Mutations in a minibinder against a Hymenobacter VbhA domain protein

The target is the antitoxin VbhA domain-containing protein from Hymenobacter.

Target sequence: MNTSHFNHMPQSLNDNQRQDWLRRQRTAENTLAIQAMGGTEANEETLHHFQRYVTGEITLAQAIAQVREQMAQEHAAFRQYLNRSSLT

Starting binder sequence: SEEDFKNTGLSEKKLEKIIKRIKEDDDLKNAPSGGYSKKESDGKKKFAQFYALENGEVSVKIFEEDN

This is the structural model for those sequences.
């Protein structure tokens, strides 16, 4: 099975970095699987945000926030919900 | 709540799988869970986000849009 959604793990990582990369990749895969169960496949931009999470460039919360901001830009009604709810 | 889970429009099998993935993932269990979206046939869009709570249970919040 090819999991080509994410970049290959660099060979230069030490053991702790490697374990962190694999953990983040597992979590990203779980998140995408949950989205797919809802009948919506992840688009390229969503994959990009989670690829940054897997590499350790951003946190999980940051990746989710970037996807939500992308959705808010594409859907005015969703932006209205975000502005009214202040997402606590 | 149980009503919120019903309002997702997902089958009980899918909900059980989602909850299992959240409970089995330490990072996902300790942070806001991933989102999803589902389009209703009447033109309304639903977005739901699943959350892990401190007691290990899973909750869901639903966002609805009119087209």
């Amino acid at each position: 099975m090819n999991t080509s959604h994410f970049n290959h793990m660099p060979q230069s990582l030490n053991d702790n970095q490697r374990q962190d990369w694999l953990r983040r990749q597992r979590t990203a895969e779980n998140t995408l699987a949950i989205q797919a169960m809802g009948g919506t496949e992840a688009n390229e931009e969503t994959l990009h945000h989670f690829q940054r999470y897997v590499t350790g460039e951003i946190t999980l919360a940051q990746a989710i926030a970037q996807v939500r901001e992308q959705m808010a830009q594409e859907h005015a009604a969703f932006r209205q919900y975000l502005n009214r709810s202040s997402l606590t | 709540s149980e009503e919120d889970f019903k309002n997702t429009g997902l089958s009980e099998k899918k909900l059980e799988k989602i909850i299992k993935r959240i409970k089995e993932d330490d990072d996902l269990k300790n942070a806001p869970s991933g989102g999803y979206s589902k389009k209703e046939s009447d033109g309304k869009k639903k977005f739901a986000q699943f959350y892990a709570l401190e007691n290990g249970e899973v909750s869901v919040k639903i966002f609805e849009e009119d087209n």

All structures and outcomes described here are predictions from a model, and none has been checked by experiment.

The first design changes binder glutamate 64 to phenylalanine and glutamate 65 to tyrosine, and comes out behind the start in the prediction. On the third strand, Glu64 has no stable target contact, while Glu65 only grazes target His75, Ala77 and Phe78. With both aromatics present the binder cannot be placed reliably, so the cause is unclear.

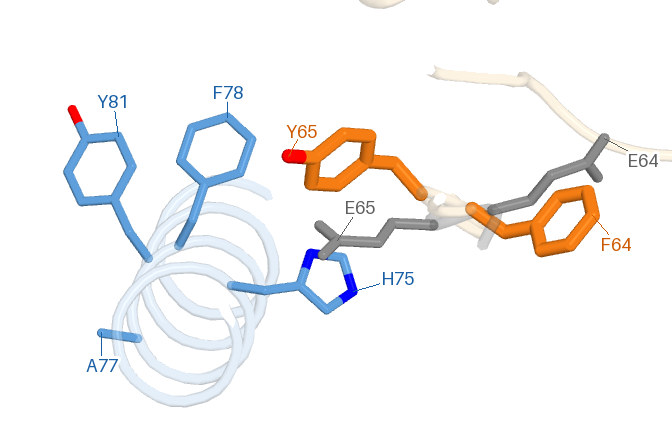
Glutamate 64 to phenylalanine and glutamate 65 to tyrosine near target His75, Ala77, Phe78 and Tyr81, with old side chains gray, new ones orange and target residues blue. These views use one predicted model apiece and draw its polar contacts as dashes; the description keeps to bonds found in a majority of the models.

Changing glycine 35 to valine and phenylalanine 47 to leucine is computed to be favorable. On the first strand, Gly35 hardly reaches target Gln35, whereas valine rests against target Thr31 and Ile34. On the second, Leu47 keeps the phenylalanine's contact with target Met71 but not with Phe78. Added nonpolar packing may explain the gain, though neither mutation is tested alone. This design becomes the current lead.

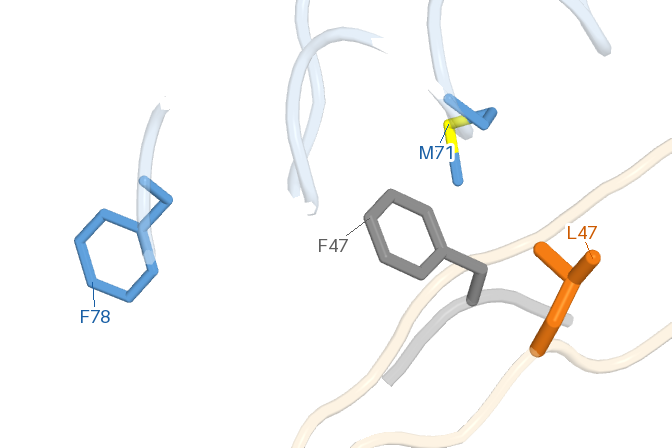
Phenylalanine 47 to leucine, with target Met71 and Phe78.

With arginine 21 to glycine and valine 35 to phenylalanine, the binder is far less likely to bind than the current lead, by the model. Arg21, in the second helix, hydrogen-bonds to target Asn30 and lies against Ala33, Ile34 and Met37. No dependable complex emerges. Glycine may loosen the helix, or phenylalanine may crowd target Thr31 and Ile34.

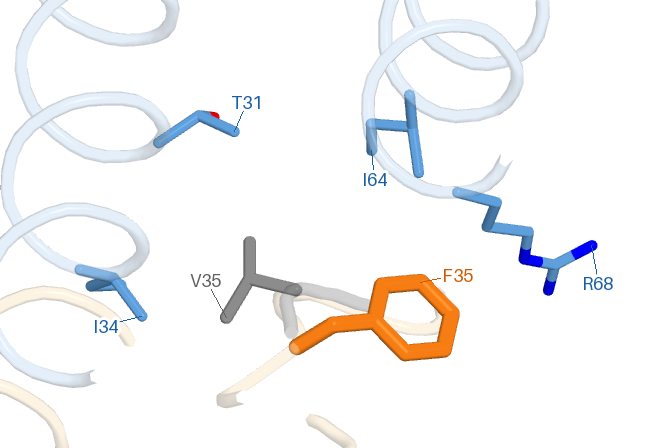
Valine 35 to phenylalanine, overlaid on the earlier pose, with target Thr31, Ile34, Ile64 and Arg68.

For aspartate 25 to tyrosine, the predicted effect is strongly negative. Asp25 sits in a binder loop and hydrogen-bonds to target Thr27 and Asn30. The mutant has no well-defined binding position, and its large ring probably cannot reproduce the close polar contacts of the short carboxylate.

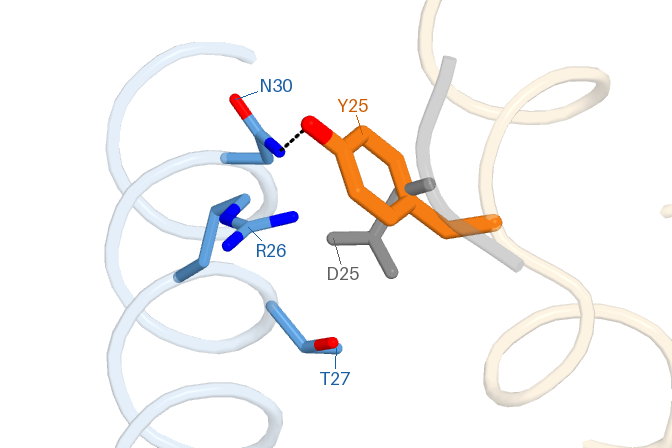
Aspartate 25 to tyrosine, with target Arg26, Thr27 and Asn30.

Mutating tyrosine 36 to threonine and lysine 46 to alanine is expected to reduce affinity. Tyr36, on the first strand, lies against target Val67 and Arg68, while threonine meets Met71 instead. Binder position 46 only brushes target His75 either way. Binder Ser33 also loses its hydrogen bond to target Arg68, and binder Lys38 its contact with target Met71. Removal of the ring is a plausible but unisolated cause.

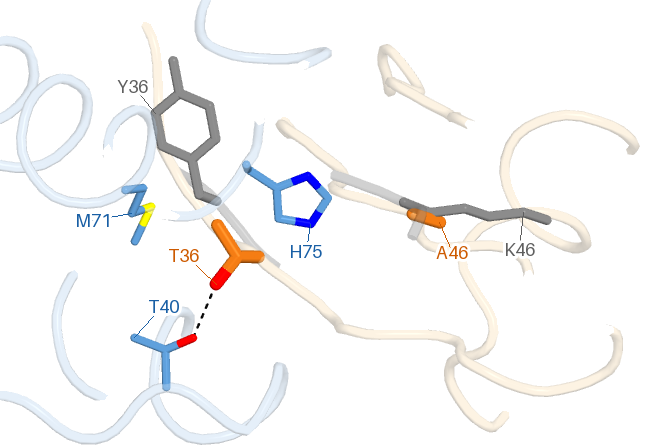
Tyrosine 36 to threonine and lysine 46 to alanine, with the old binder overlaid on the new pose beside target Thr40, Met71 and His75.

Arginine 21 to leucine leaves the prediction essentially unchanged. Leucine still touches target Asn30 and Ile34 but gives up the hydrogen bond to Asn30 and the contacts with Ala33 and Met37. Binder Ser33 also parts from target Arg68, and binder Val35 from target Thr31. The arginine's charged tip thus appears dispensable, although the current lead stands.

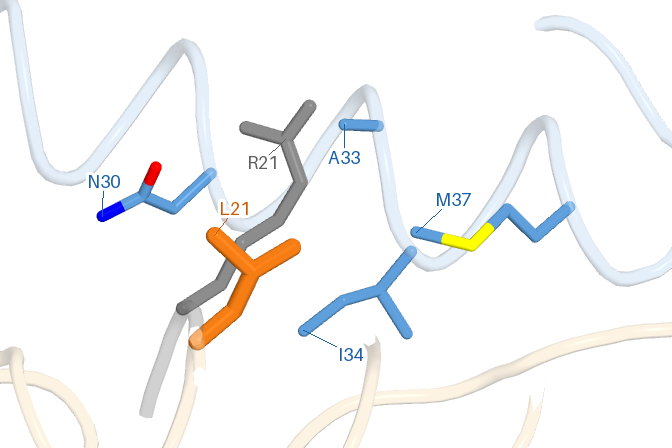
Arginine 21 to leucine, with target Asn30, Ala33, Ile34 and Met37.

A design with aspartate 25 to glutamine comes out far behind in the prediction. Glutamine can form hydrogen bonds, yet the model finds no convincing arrangement for the complex. Its extra length or missing charge may spoil the fit to target Thr27 and Asn30.

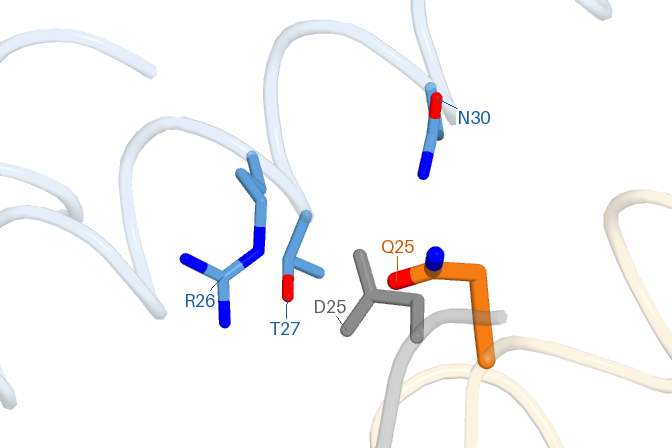
Aspartate 25 to glutamine, with target Arg26, Thr27 and Asn30.

Valine 35 to arginine is computed to be highly unfavorable. The valine offers a compact nonpolar surface to target Thr31 and Ile34, and a long, charged side chain would probably be costly to bury there. The mutant's own contacts are too uncertain to describe.

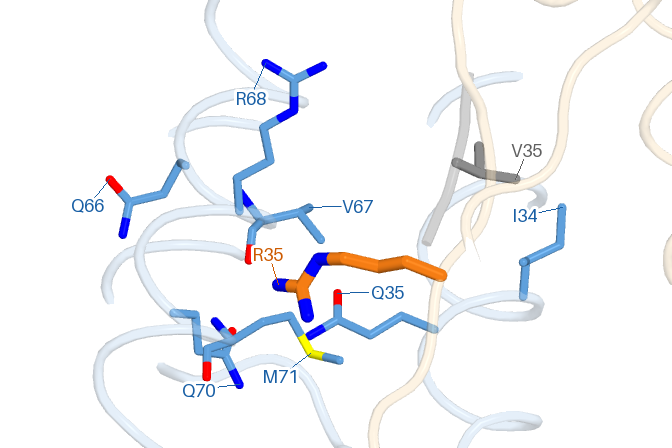
Valine 35 to arginine, overlaid on the earlier pose, with target residues including Ile34, Gln35, Val67, Arg68 and Met71.

Changing aspartate 25 to glutamate is expected to reduce affinity sharply. The binder has no reliable placement, even though the charge is kept and only a methylene group is added. Together with the tyrosine and glutamine results, this suggests that bonding to target Thr27 and Asn30 depends on aspartate's short reach.

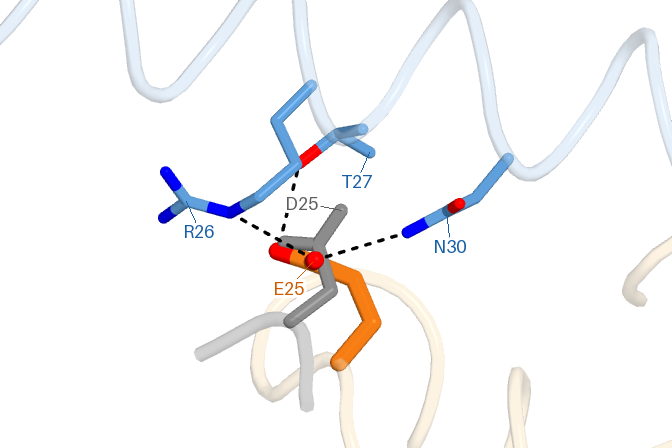
Aspartate 25 to glutamate, with target Arg26, Thr27 and Asn30.

The predicted effect of lysine 14 to tyrosine is negative. From the second helix, Lys14 donates a hydrogen bond to the backbone of target Met37, a residue that tyrosine only skims. Binder Ala31 gains contact with target Leu60, but binder Ser33 and Tyr36 lose target Arg68, and binder Lys38 loses target His75. The ring seems a poor substitute for the flexible amine.

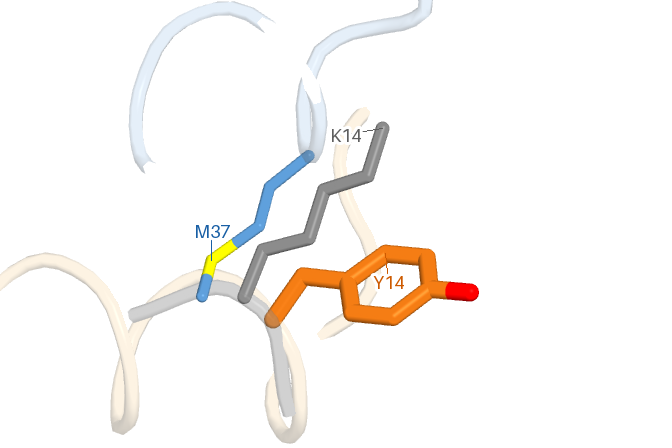
Lysine 14 to tyrosine, with target Met37.

Lysine 39 to threonine makes the binder more likely to bind, by the model, and gives the new current lead. Both residues make only glancing contact with target Gly38, and binder Val35 loses its contact with target Thr31. Threonine generally suits a strand such as this one, but the contacts do not explain the gain.

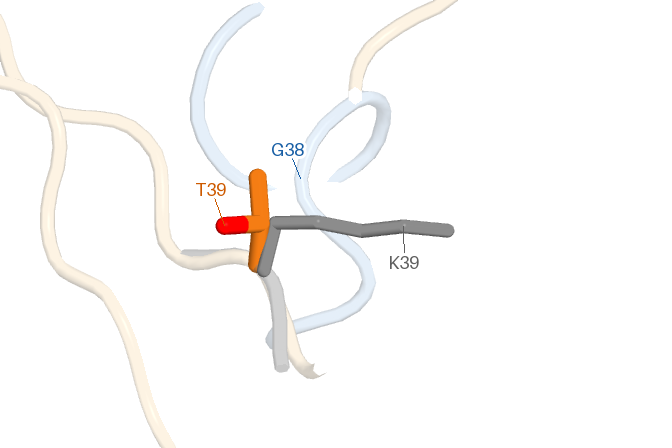
Lysine 39 to threonine, with the old binder overlaid on the new pose beside target Gly38.

Arginine 21 to leucine, now alongside Thr39, comes out about level with the current lead in the prediction. Leucine again stays against target Asn30 and Ile34, and losing the hydrogen bond and the contact with target Ala33 appears to cost little. The current lead keeps arginine.

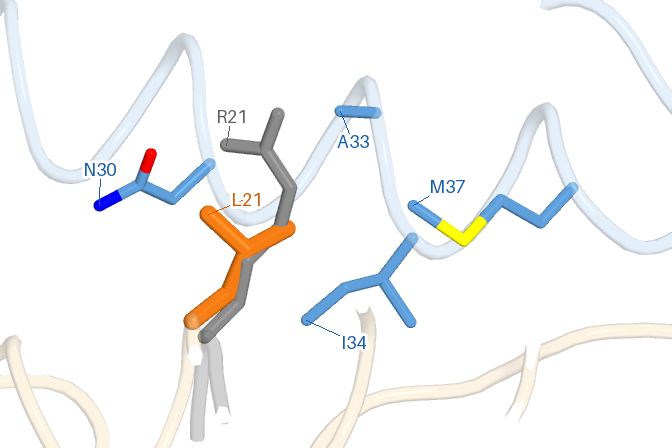
Arginine 21 to leucine, beside target Asn30, Ala33, Ile34 and Met37.

Combining arginine 21 to leucine, serine 37 to valine and threonine 39 to lysine is expected to enhance affinity greatly, and all three enter the current lead. Ser37, on the first strand, hydrogen-bonds to the backbone of target Ile34 and Gly38. Valine gives up those bonds but stays against Ile34, which binder Leu21 also touches. The restored Lys39 rests on target Gly38. Binder Lys14 adds packing against target Met37, and binder Lys45 and Glu65 gain hydrogen bonds to the backbone of target Glu74 and Ala77, respectively.

Only Val37 separates this design from the earlier one carrying Leu21 and Lys39, which had a neutral predicted effect, so the valine accounts for the gain in that background. A nonpolar, beta-branched side chain may both steady the strand and better match target Ile34.

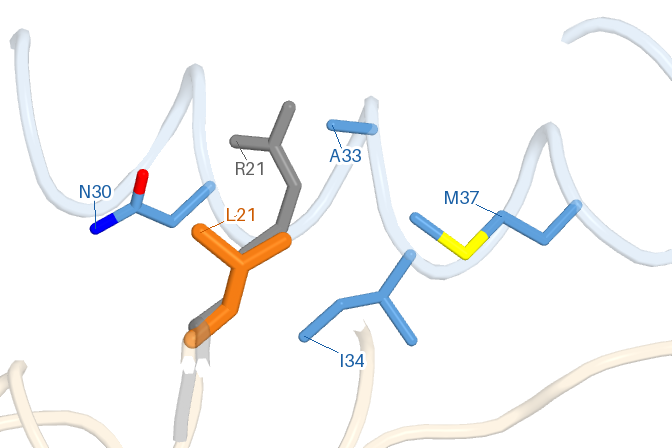
Arginine 21 to leucine, shown with target Asn30, Ala33, Ile34 and Met37.

Lysine 38 to glutamate with phenylalanine 63 to leucine has a large negative predicted effect. Lys38 lies along target Thr40, Met71 and His75 and forms a salt bridge with Glu74, where glutamate brings like charges together. Phe63 covers target Ala77, Phe78 and Tyr81, but leucine reaches only Tyr81. Among other rearrangements, binder Lys45 loses its bond to target Glu74. Repulsion and reduced packing could both contribute.

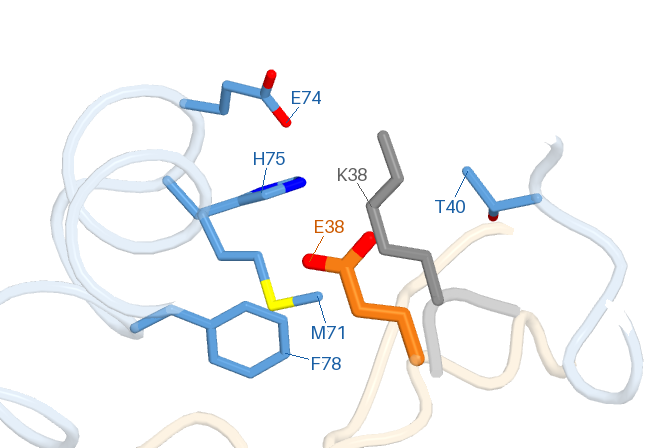
Lysine 38 to glutamate, with target Thr40, Met71, Glu74, His75 and Phe78.

Leucine 21 to phenylalanine leaves the binder much less likely to bind, by the model. The ring touches target Asn30 as well as Ile34, and binder Asp27 gains a hydrogen bond to target Tyr53. However, binder Ile22 loses target Ile34 and binder Lys39 loses target Gly38. Since flexible arginine is tolerated here, the problem may be rigid bulk displacing neighbors.

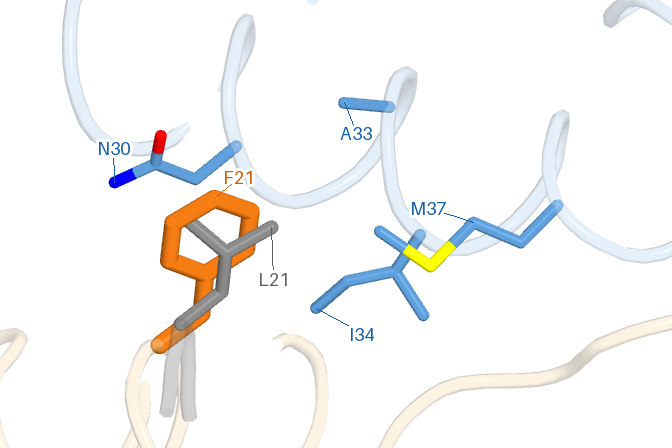
Leucine 21 to phenylalanine, with target Asn30, Ala33, Ile34 and Met37.

The pairing of isoleucine 18 to glutamine and lysine 61 to arginine is computed to be very unfavorable. Ile18, in the second helix, sits against target Ile34 and Met37, and Lys61, on the third strand, against target Tyr81. The mutant cannot be positioned with confidence. A polar amide on that hydrophobic patch is the likelier cause, though the mutations are not separated.

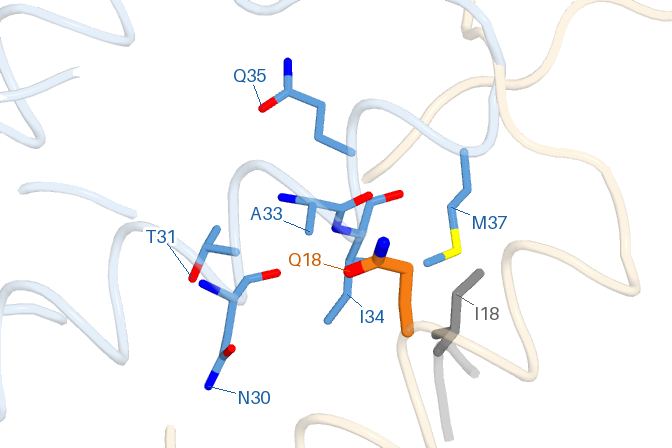
Isoleucine 18 to glutamine, overlaid on the earlier pose, with target residues including Asn30, Ile34 and Met37.

A design with serine 33 to tyrosine, valine 35 to leucine and phenylalanine 63 to isoleucine falls far behind in the prediction. Tyr33 trades the loop's hydrogen bond to target Arg68 for contact with Ile34 and Ile64. Leu35 spreads from target Ile34 onto Gln35 and Gly38, while binder Ile63 makes no lasting contact. The binder shifts, and its Ile22 and Val37 leave target Ile34, suggesting that the added bulk displaces existing packing.

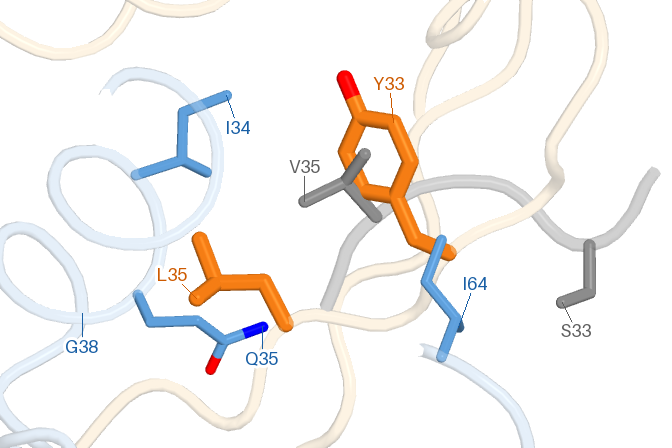
Serine 33 to tyrosine and valine 35 to leucine, with the old binder overlaid on the new pose beside target Ile34, Gln35, Gly38 and Ile64.

Changing serine 33 to glycine and lysine 61 to glutamate is expected to reduce affinity. Glycine lacks the hydroxyl to bond with target Arg68 and merely grazes Ile64, and glutamate does not hold the lysine's contact with target Tyr81. Either loss may matter, and a new contact between binder Ala31 and target Leu60 apparently does not compensate.

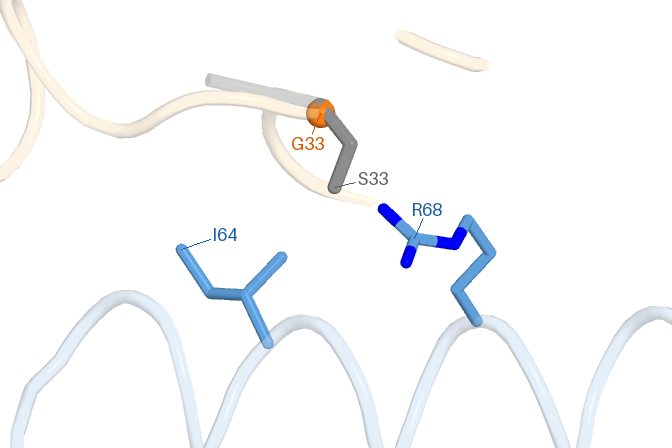
Serine 33 to glycine, with target Ile64 and Arg68.

The best design overall carries arginine 21 to leucine, glycine 35 to valine, serine 37 to valine and phenylalanine 47 to leucine. It comes out far ahead of the start in the prediction, with a confidently modelled interface.

Final binder sequence: SEEDFKNTGLSEKKLEKIIKLIKEDDDLKNAPSGVYVKKESDGKKKLAQFYALENGEVSVKIFEEDN

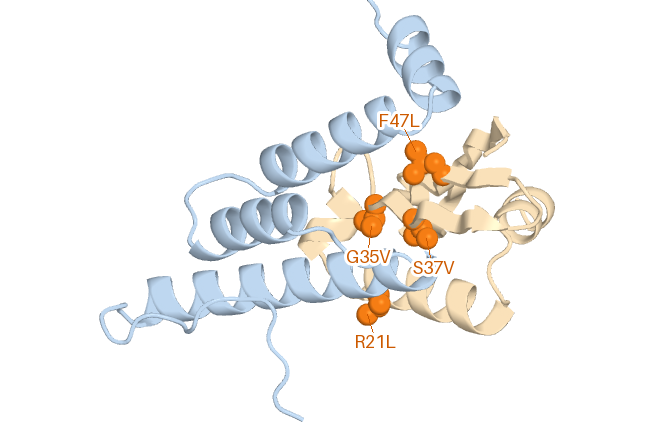
The whole final complex, with the target pale blue, the binder pale orange and side chains that differ from the start as orange spheres.

The predictions favor a binder that covers target Ile34 and the adjoining Met37 with moderately sized aliphatic side chains, here Ile18, Leu21, Ile22, Val35 and Val37. Arginine is tolerated at binder position 21, but phenylalanine there and arginine at 35 are strongly disfavored. A second target surface, from Val67 to Tyr81, is met by the rings of binder Tyr36 and Phe63, along with Leu47 and Lys61. Keeping those rings appears preferable, although the evidence comes from combined mutations.

Around these patches, the predictions favor precisely fitted polar groups. The clearest is binder Asp25 facing target Thr27 and Asn30, where even glutamate is disfavored, followed by binder Lys14 reaching the backbone of target Met37. Less directly, they support a small hydroxyl at binder position 33 for target Arg68 and a positive charge at 38 for target Glu74. They weigh against like charge beside target Glu74, and against glutamine at binder position 18 or extra bulk crowded around target Ile34.